Interviewer: The target is CD-NTase-associated protein 12/Pycsar effector protein TIR domain-containing protein, from bacteria.

Target sequence: MKQIILKEKYPVFVLDVEKNETHYKNCSEIIEFFKEKINSHPTCKYIGEFDHFTHTKEINGEIVPEIKDCKLIIFCFGNKLLNGKITAARPRSISVTEYDDKFEISFLEAPALIANETMENWVKELKNYL

Starting binder: QTFDEYFQDLHELFDVESKDEALVYLMMQQIVALDRYINSLRRSGSASPEEIQRLENQKDRMWDAKFALRDAVLNQ

A model of the two together, with the target as the first chain:
Amino acid sequence: MKQIILKEKYPVFVLDVEKNETHYKNCSEIIEFFKEKINSHPTCKYIGEFDHFTHTKEINGEIVPEIKDCKLIIFCFGNKLLNGKITAARPRSISVTEYDDKFEISFLEAPALIANETMENWVKELKNYL
Amino acid sequence: QTFDEYFQDLHELFDVESKDEALVYLMMQQIVALDRYINSLRRSGSASPEEIQRLENQKDRMWDAKFALRDAVLNQ
Repeated sequence: MKQIILKEKYPVFVLDVEKNETHYKNCSEIIEFFKEKINSHPTCKYIGEFDHFTHTKEINGEIVPEIKDCKLIIFCFGNKLLNGKITAARPRSISVTEYDDKFEISFLEAPALIANETMENWVKELKNYL
Repeated sequence: QTFDEYFQDLHELFDVESKDEALVYLMMQQIVALDRYINSLRRSGSASPEEIQRLENQKDRMWDAKFALRDAVLNQ
């Protein structure tokens, strides 16, 4: 899994998962995998899912032709609530984007190393071609 | 803002538990800032190719150092 700087501002973890490297067939199956991981994690909370592809189509937005589907899973780490302003920055998402031959998985770097390691390990598990 | 204050902010905001962990995140923010600065110099044409290359090399070294520290913190 690699890290890039998106738009000169956002450190993003990215993994390309070729469709021949995984038994998962579509974005929904990958989102359900992540949901299982989130629900089994002791300090993580599932919040919801977002069908970005359908949303963008419904508002007559632009979708580049290479993108065939895009779904997000939204969740939160952490066990503290020390002031209300913190919650503006707490929710996390993992993005699953489908192309013809691959899925692209991405998430924004969290300040906590254990949160990043946890998400990296979940994403790496998508490669199960053995 | 001092580094101790920055660490306390990250601890409170994101449950960052150690100063070394906070340092890894700070190094990433410094790399992002340097990347932005280099790109602004390219857009303005206000720096030589040699100066831009020196800054790109600095960014690469900072990136290597960031992941080396991350690996050290995670292996404890």

Designer: All structures and binding effects here are computed, and would need confirming by experiment.

Interviewer: Suppose the binder had asparagine in place of Asp15, methionine in place of Val73 and phenylalanine in place of Leu74. Would it bind more poorly?

Designer: Yes, it is predicted to, so the starting design remains the baseline. Asp15, in a loop, forms a salt bridge with target Lys80, while Val73 and Leu74 in helix 3 rest on target Leu113 and Glu117. The candidate has no reliable pose. Lost charge or added bulk could be responsible.

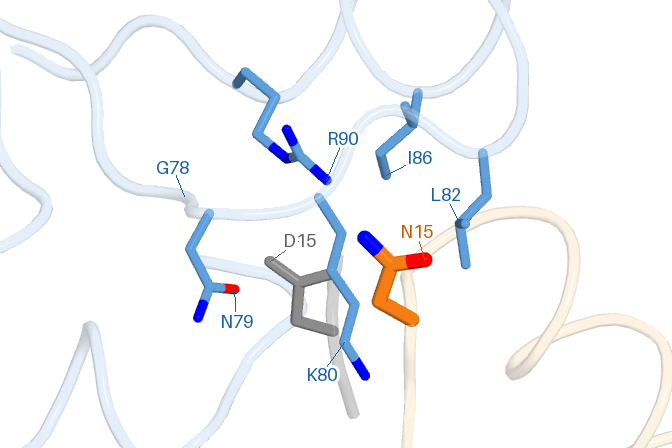
Asparagine in place of Asp15 near target Lys80, with old side chains gray, new ones orange and target residues blue. Here and below, any dashes link polar atoms that lie close in one sampled model; the text follows the consensus of the predictions, so the two can differ.

Interviewer: Any binding benefit from tyrosine in place of His11?

Designer: Yes, a predicted benefit, and Tyr11 joins the baseline. In helix 1, histidine only grazes target Lys80, whereas tyrosine lies against it, plausibly because the larger ring suits lysine's hydrocarbon stem. Binder Asp15 also gains a hydrogen bond to target Gly78's backbone, and binder Phe67 reaches target Phe13, though two other packing contacts lapse.

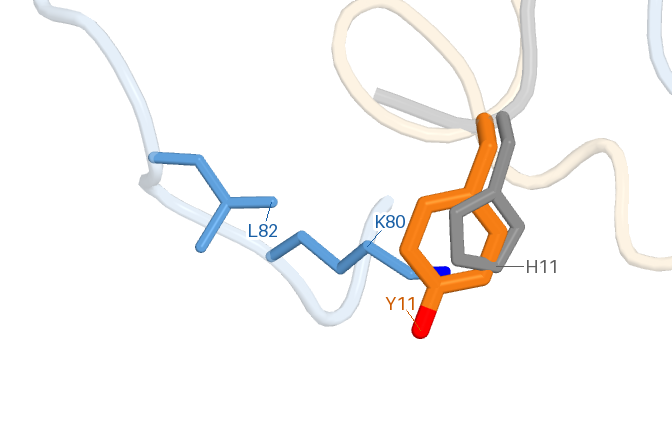
Tyrosine in place of His11, with target Lys80 and Leu82.

Interviewer: Tell me whether asparagine in place of Met28 leaves binding better or worse than the baseline.

Designer: Worse, by prediction, so methionine stays. From helix 2, it touches target Gln3, Ile5, Pro11 and Glu109. With asparagine, the binder cannot be placed with confidence. A short, polar side chain probably fills this partly hydrophobic site poorly.

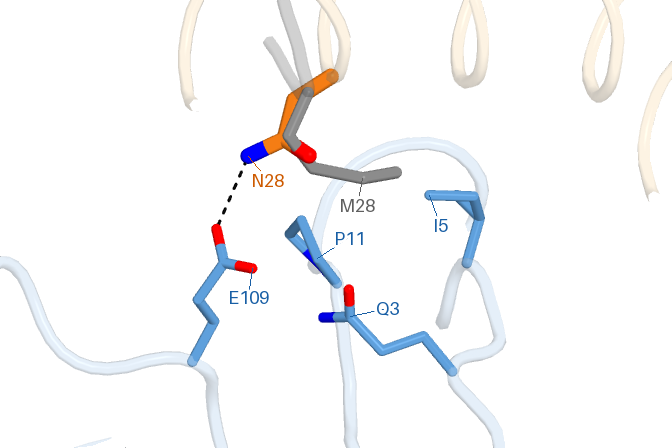
Asparagine in place of Met28, with target Gln3, Ile5, Pro11 and Glu109.

Interviewer: Do alanine in place of Glu12, isoleucine in place of Lys66 and asparagine in place of Arg70 disrupt association?

Designer: Yes, predicted association is severely disrupted, and none is kept. Glu12 normally leans on target Leu82. In helix 3, Lys66 hydrogen-bonds to target Gln3 and pairs with Glu109, while Arg70 covers target Leu113 and pairs with Glu120. No dependable pose emerges. Removing two salt bridges is a plausible cause, but the substitutions cannot be judged separately.

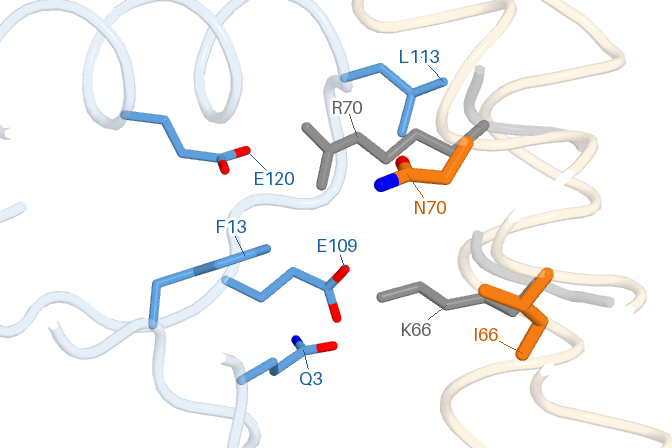
Asparagine in place of Arg70 and isoleucine in place of Lys66, overlaid on the earlier pose near target Gln3, Glu109, Leu113 and Glu120.

Interviewer: How would you describe the impact of tryptophan in place of Phe14 with asparagine in place of Asp35?

Designer: Positive in the predictions, and both enter the baseline. In the binder's loop, Phe14 touches target Ala89 and Pro111. Tryptophan extends this to Ile86 and Arg90 and adds a backbone hydrogen bond with Lys80. Position 35, in helix 2, still meets target Ile5, now without a charge. Either change might help, even though binder Asp15 loses its salt bridge and binder Glu21 its hydrogen bond.

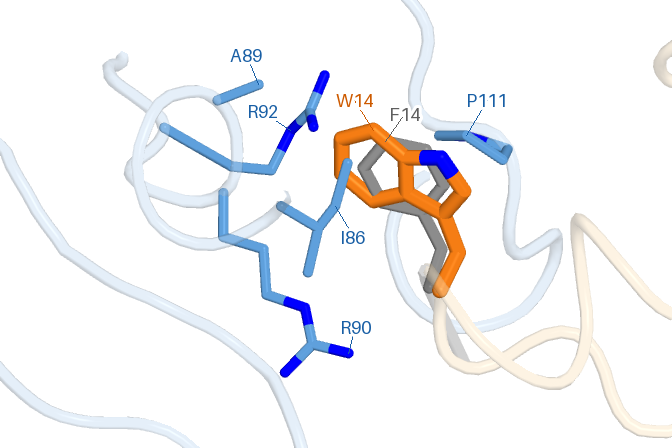
Tryptophan in place of Phe14, with target Ile86, Ala89, Arg90 and Pro111.

Interviewer: Does threonine in place of Trp14 strengthen or weaken the complex?

Designer: It weakens the modelled complex and is set aside. Threonine retains the hydrogen bond with target Lys80 and the contact with Pro111, but cannot reach Ile86, Ala89 or Arg90. Binder Val16 and Glu21 gain hydrogen bonds to the target, which apparently do not make up for the lost packing in this baseline.

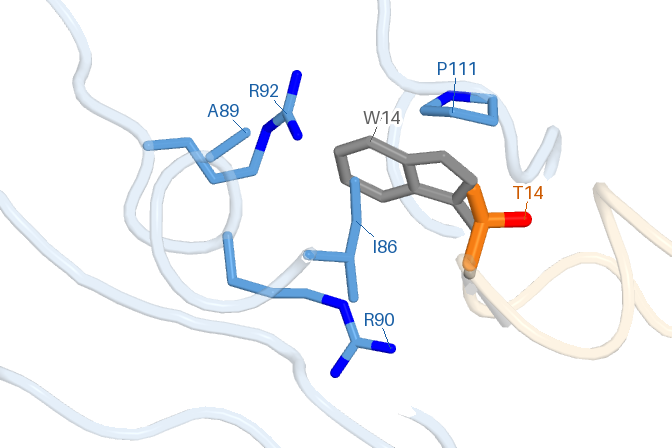
Threonine in place of Trp14, with target Ile86, Ala89, Arg90 and Pro111.

Interviewer: Suppose tryptophan in place of Met28 and histidine in place of Lys66 were present. Would this be a poorer binder?

Designer: Yes, a far poorer one by prediction, so the baseline holds. The binder's position becomes uncertain. A rigid indole may not fit where methionine bends among target Ile5, Pro11 and Glu109. Histidine, shorter and mostly neutral, is also unlikely to reproduce lysine's links to target Gln3 and Glu109.

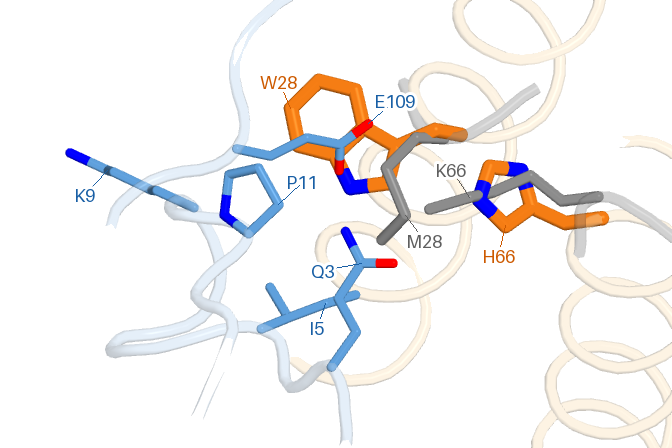
Tryptophan in place of Met28 and histidine in place of Lys66, with target Gln3, Ile5, Pro11 and Glu109.

Interviewer: Any binding benefit from histidine in place of Leu13 with aspartate in place of Glu17?

Designer: None. The pair is a large predicted liability and is dropped. In helix 1, histidine keeps leucine's contacts with target Asn83, Ile86 and Arg90, even adding a hydrogen bond to Asn83. Aspartate, in the loop, preserves the salt bridge with target Lys80. Binder Trp14 and Trp63 lose hydrogen bonds and Met28 leaves target Gln3, but the contacts hardly explain so large a decline.

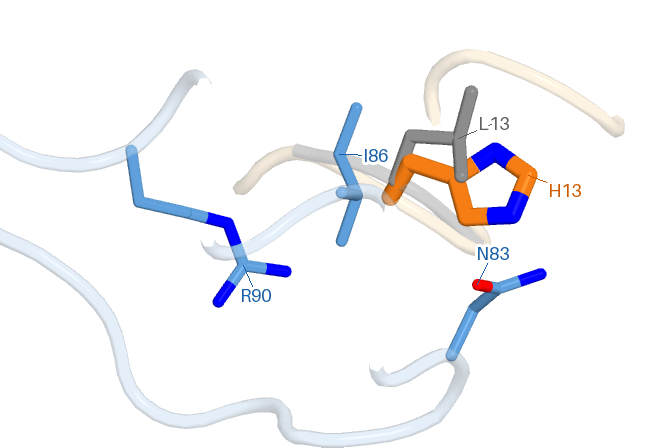
Histidine in place of Leu13, with target Asn83, Ile86 and Arg90.

Interviewer: Tell me whether threonine in place of Trp14, tyrosine in place of Arg36 and tryptophan in place of Phe67 leave binding better or worse.

Designer: Better, as computed, and all three join the baseline. Threonine again gives up packing while binder Val16 and Glu21 gain hydrogen bonds. In helix 2, Tyr36 lies against target Glu8, whose backbone arginine had hydrogen-bonded. In helix 3, Trp67 offers a broader ring to the same target residues, Gln3 and Phe13. Binder Lys66 loses its salt bridge. Since threonine alone was unfavorable, I infer that one or both new aromatics supply the gain.

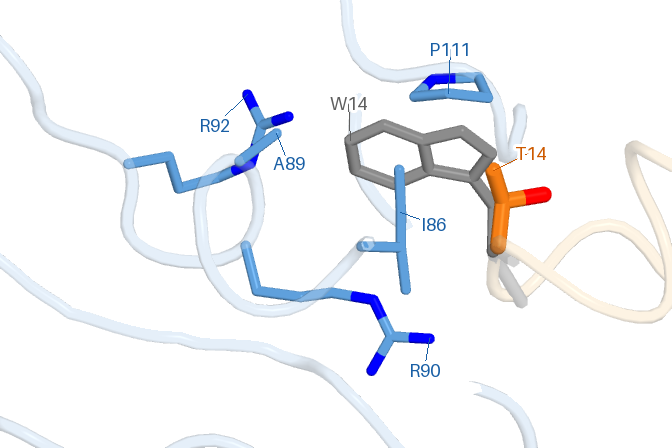
Threonine in place of Trp14, shown with target Ile86, Ala89, Arg90 and Pro111.

Interviewer: Does aspartate in place of Glu21 disrupt association?

Designer: No, predicted association is about the same, and the baseline keeps glutamate. From helix 2, Glu21 touches target Leu113 and hydrogen-bonds to its backbone. Aspartate, one carbon shorter, keeps only the packing, which suggests that bond contributes little.

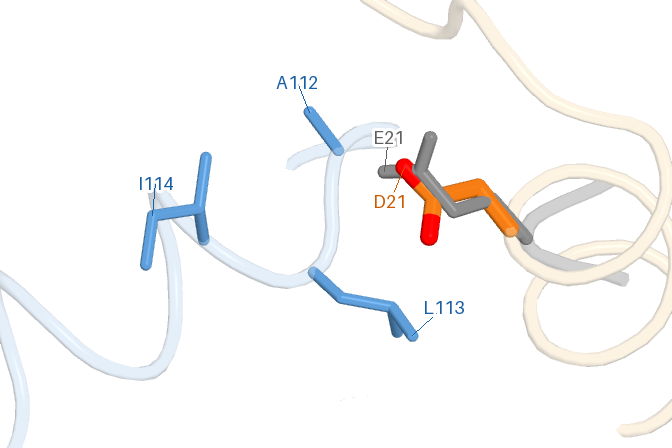
Aspartate in place of Glu21, with target Ala112, Leu113 and Ile114.

Interviewer: How would you describe the impact of lysine in place of Leu69?

Designer: Most likely positive for predicted binding, and Lys69 is carried forward. Neither residue at this helix 3 position touches the target consistently, so contacts offer no explanation. Lysine might suit the binder's own surface better, but that is conjecture.

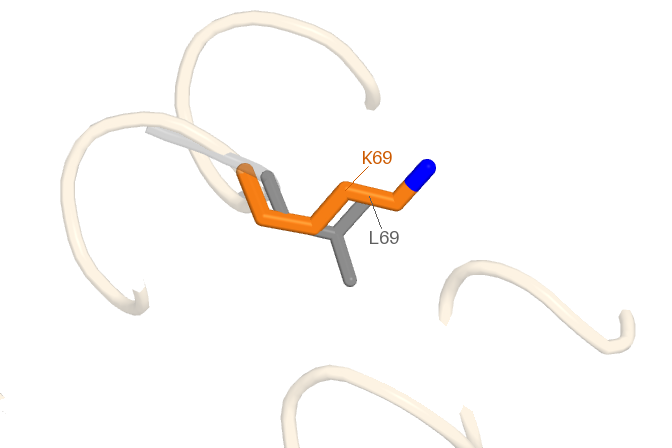
Lysine in place of Leu69, with no target residue near enough to draw.

Interviewer: Do aspartate in place of Glu21, phenylalanine in place of Tyr36 and isoleucine in place of Val73 strengthen or weaken the complex?

Designer: They are expected to weaken it, and the baseline stands. Asp21 again forfeits its hydrogen bond, Phe36 still meets target Glu8, and Ile73 still meets target Leu113. Binder Asp15 stops packing against target Asn79. Aspartate alone was neutral earlier, so suspicion falls on the missing hydroxyl at 36 or the extra bulk at 73.

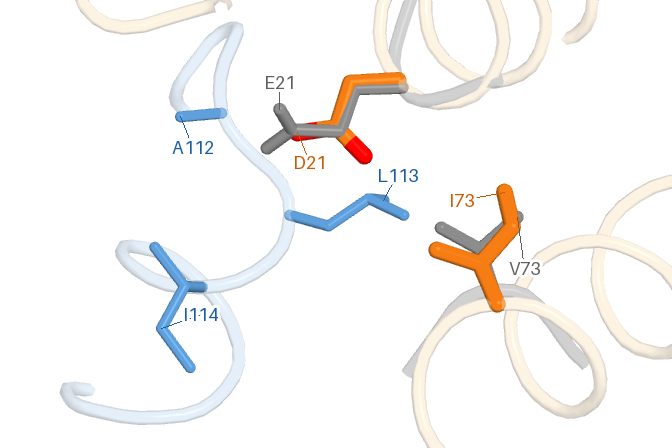
Aspartate in place of Glu21 and isoleucine in place of Val73, with target Ala112, Leu113 and Ile114.

Interviewer: Suppose serine were present in place of Val24. Would the binder be poorer?

Designer: Yes, poorer in the model, so valine stays. Both reach target Leu113 from helix 2, but serine's small, polar side chain presumably makes an inferior partner for leucine. Binder Trp67 also leaves target Gln3. Binder Lys66 regains its salt bridge and Leu74 picks up target Ile114, without rescuing the candidate.

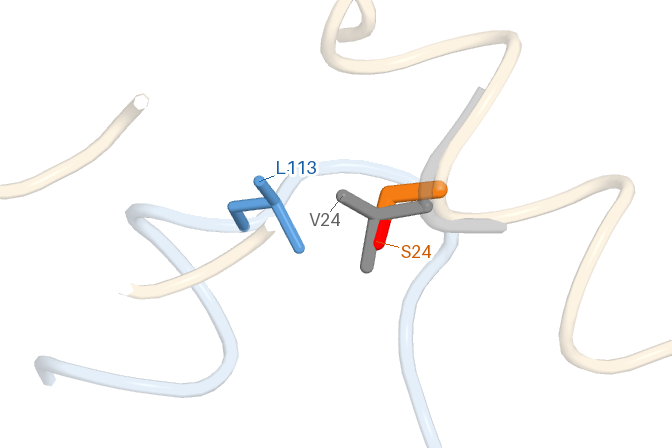
Serine in place of Val24, with target Leu113.

Interviewer: Any binding benefit from glycine in place of both Asp15 and Val32, with phenylalanine in place of Trp63?

Designer: None. They are a major predicted liability, and the baseline is unchanged. Asp15 hydrogen-bonds to the backbone of target Gly78 and Asn79. Val32 in helix 2 covers target Ile5 and Lys9, and Trp63 in helix 3 covers target Gln3 and Ile5. The candidate yields no trustworthy pose. All three side chains shrink or vanish, and glycine may also loosen helix 2.

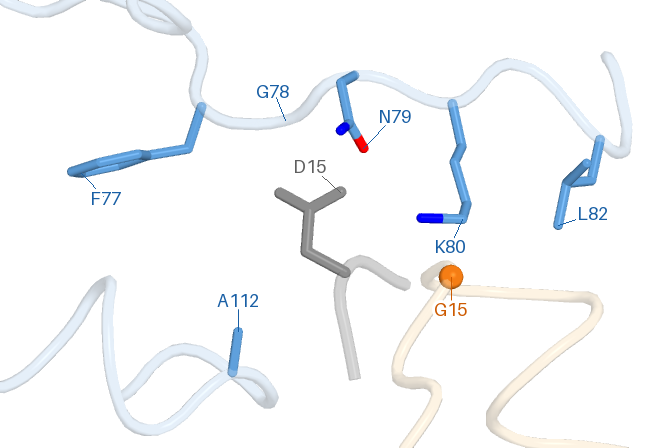
Glycine in place of Asp15, with target Gly78, Asn79 and Lys80.

Interviewer: Tell me whether arginine in place of Met28 with valine in place of Leu74 leaves binding better or worse.

Designer: Much worse, by prediction, and neither is adopted. Arginine gains a salt bridge with target Glu109 but gives up methionine's contact with Ile5. Valine keeps target Glu117 but misses Leu113, and binder Val32 loses target Lys9. The new charge pair seems a poor trade for the hydrophobic packing.

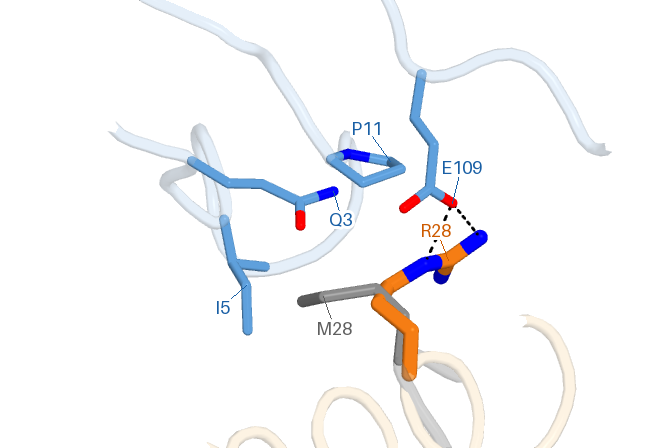
Arginine in place of Met28, with target Ile5, Pro11 and Glu109.

Interviewer: Do arginine in place of Glu12, aspartate in place of Glu17 and tyrosine in place of Leu74 disrupt association?

Designer: Yes, modelled association suffers badly, so these are discarded. Glu12 lies against target Leu82 and Asn83 and hydrogen-bonds to the latter, whereas arginine merely brushes Leu82. Asp17 still pairs with target Lys80. Tyr74 keeps target Glu117 but loses Leu113, as does binder Val24. Losses at both patches may add up.

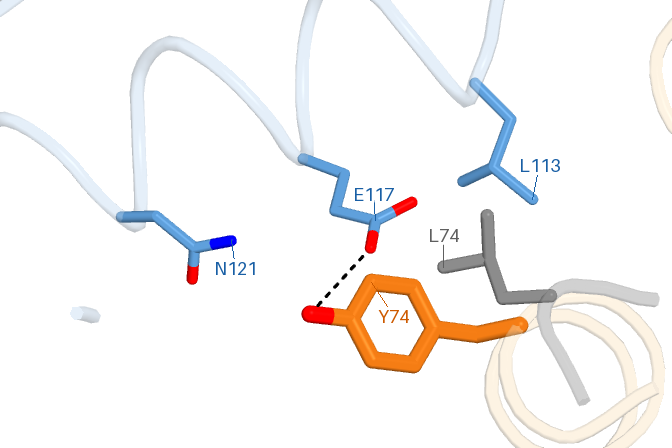
Tyrosine in place of Leu74, with target Leu113, Glu117 and Asn121.

Interviewer: Which design is best overall?

Designer: The baseline carrying Tyr11, Thr14, Asn35, Tyr36, Trp67 and Lys69. It is predicted to bind far better than the start, with a confidently modelled interface.

Final binder: QTFDEYFQDLYELTDVESKDEALVYLMMQQIVALNYYINSLRRSGSASPEEIQRLENQKDRMWDAKWAKRDAVLNQ

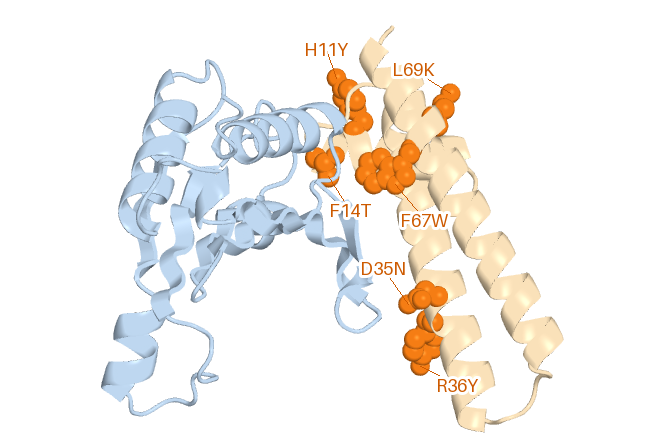
The final complex, target pale blue and binder pale orange, with side chains that differ from the start as orange spheres.

Interviewer: What does this target want from a binder?

Designer: The predictions favor hydrophobic cover at two patches. Around target Ile5, Pro11 and Phe13, the binder supplies flexible Met28, compact Val32 and aromatic Trp63 and Trp67. Around target Leu113, it supplies aliphatic Val24, Val73 and Leu74.

At target Lys80, the predictions favor an aromatic at binder position 11, alongside backbone hydrogen bonds from the loop and a salt bridge from Glu17. Nearby, binder Glu12, Leu13 and Asp15 are worth keeping. Binder Tyr36, Asn39 and Arg43 surround target Glu8, while Lys66 and Arg70 give long, basic partners to target Gln3 and Glu120. Away from the interface, lysine is preferred to leucine at 69.

The predictions argue against asparagine at 28 and serine at 24. On less direct evidence from combined substitutions, avoid bulky or charged residues at 28, replacing Leu74, and stripping side chains from the interface. An added hydrogen bond or salt bridge is no guarantee of better predicted binding, especially when it costs hydrophobic packing.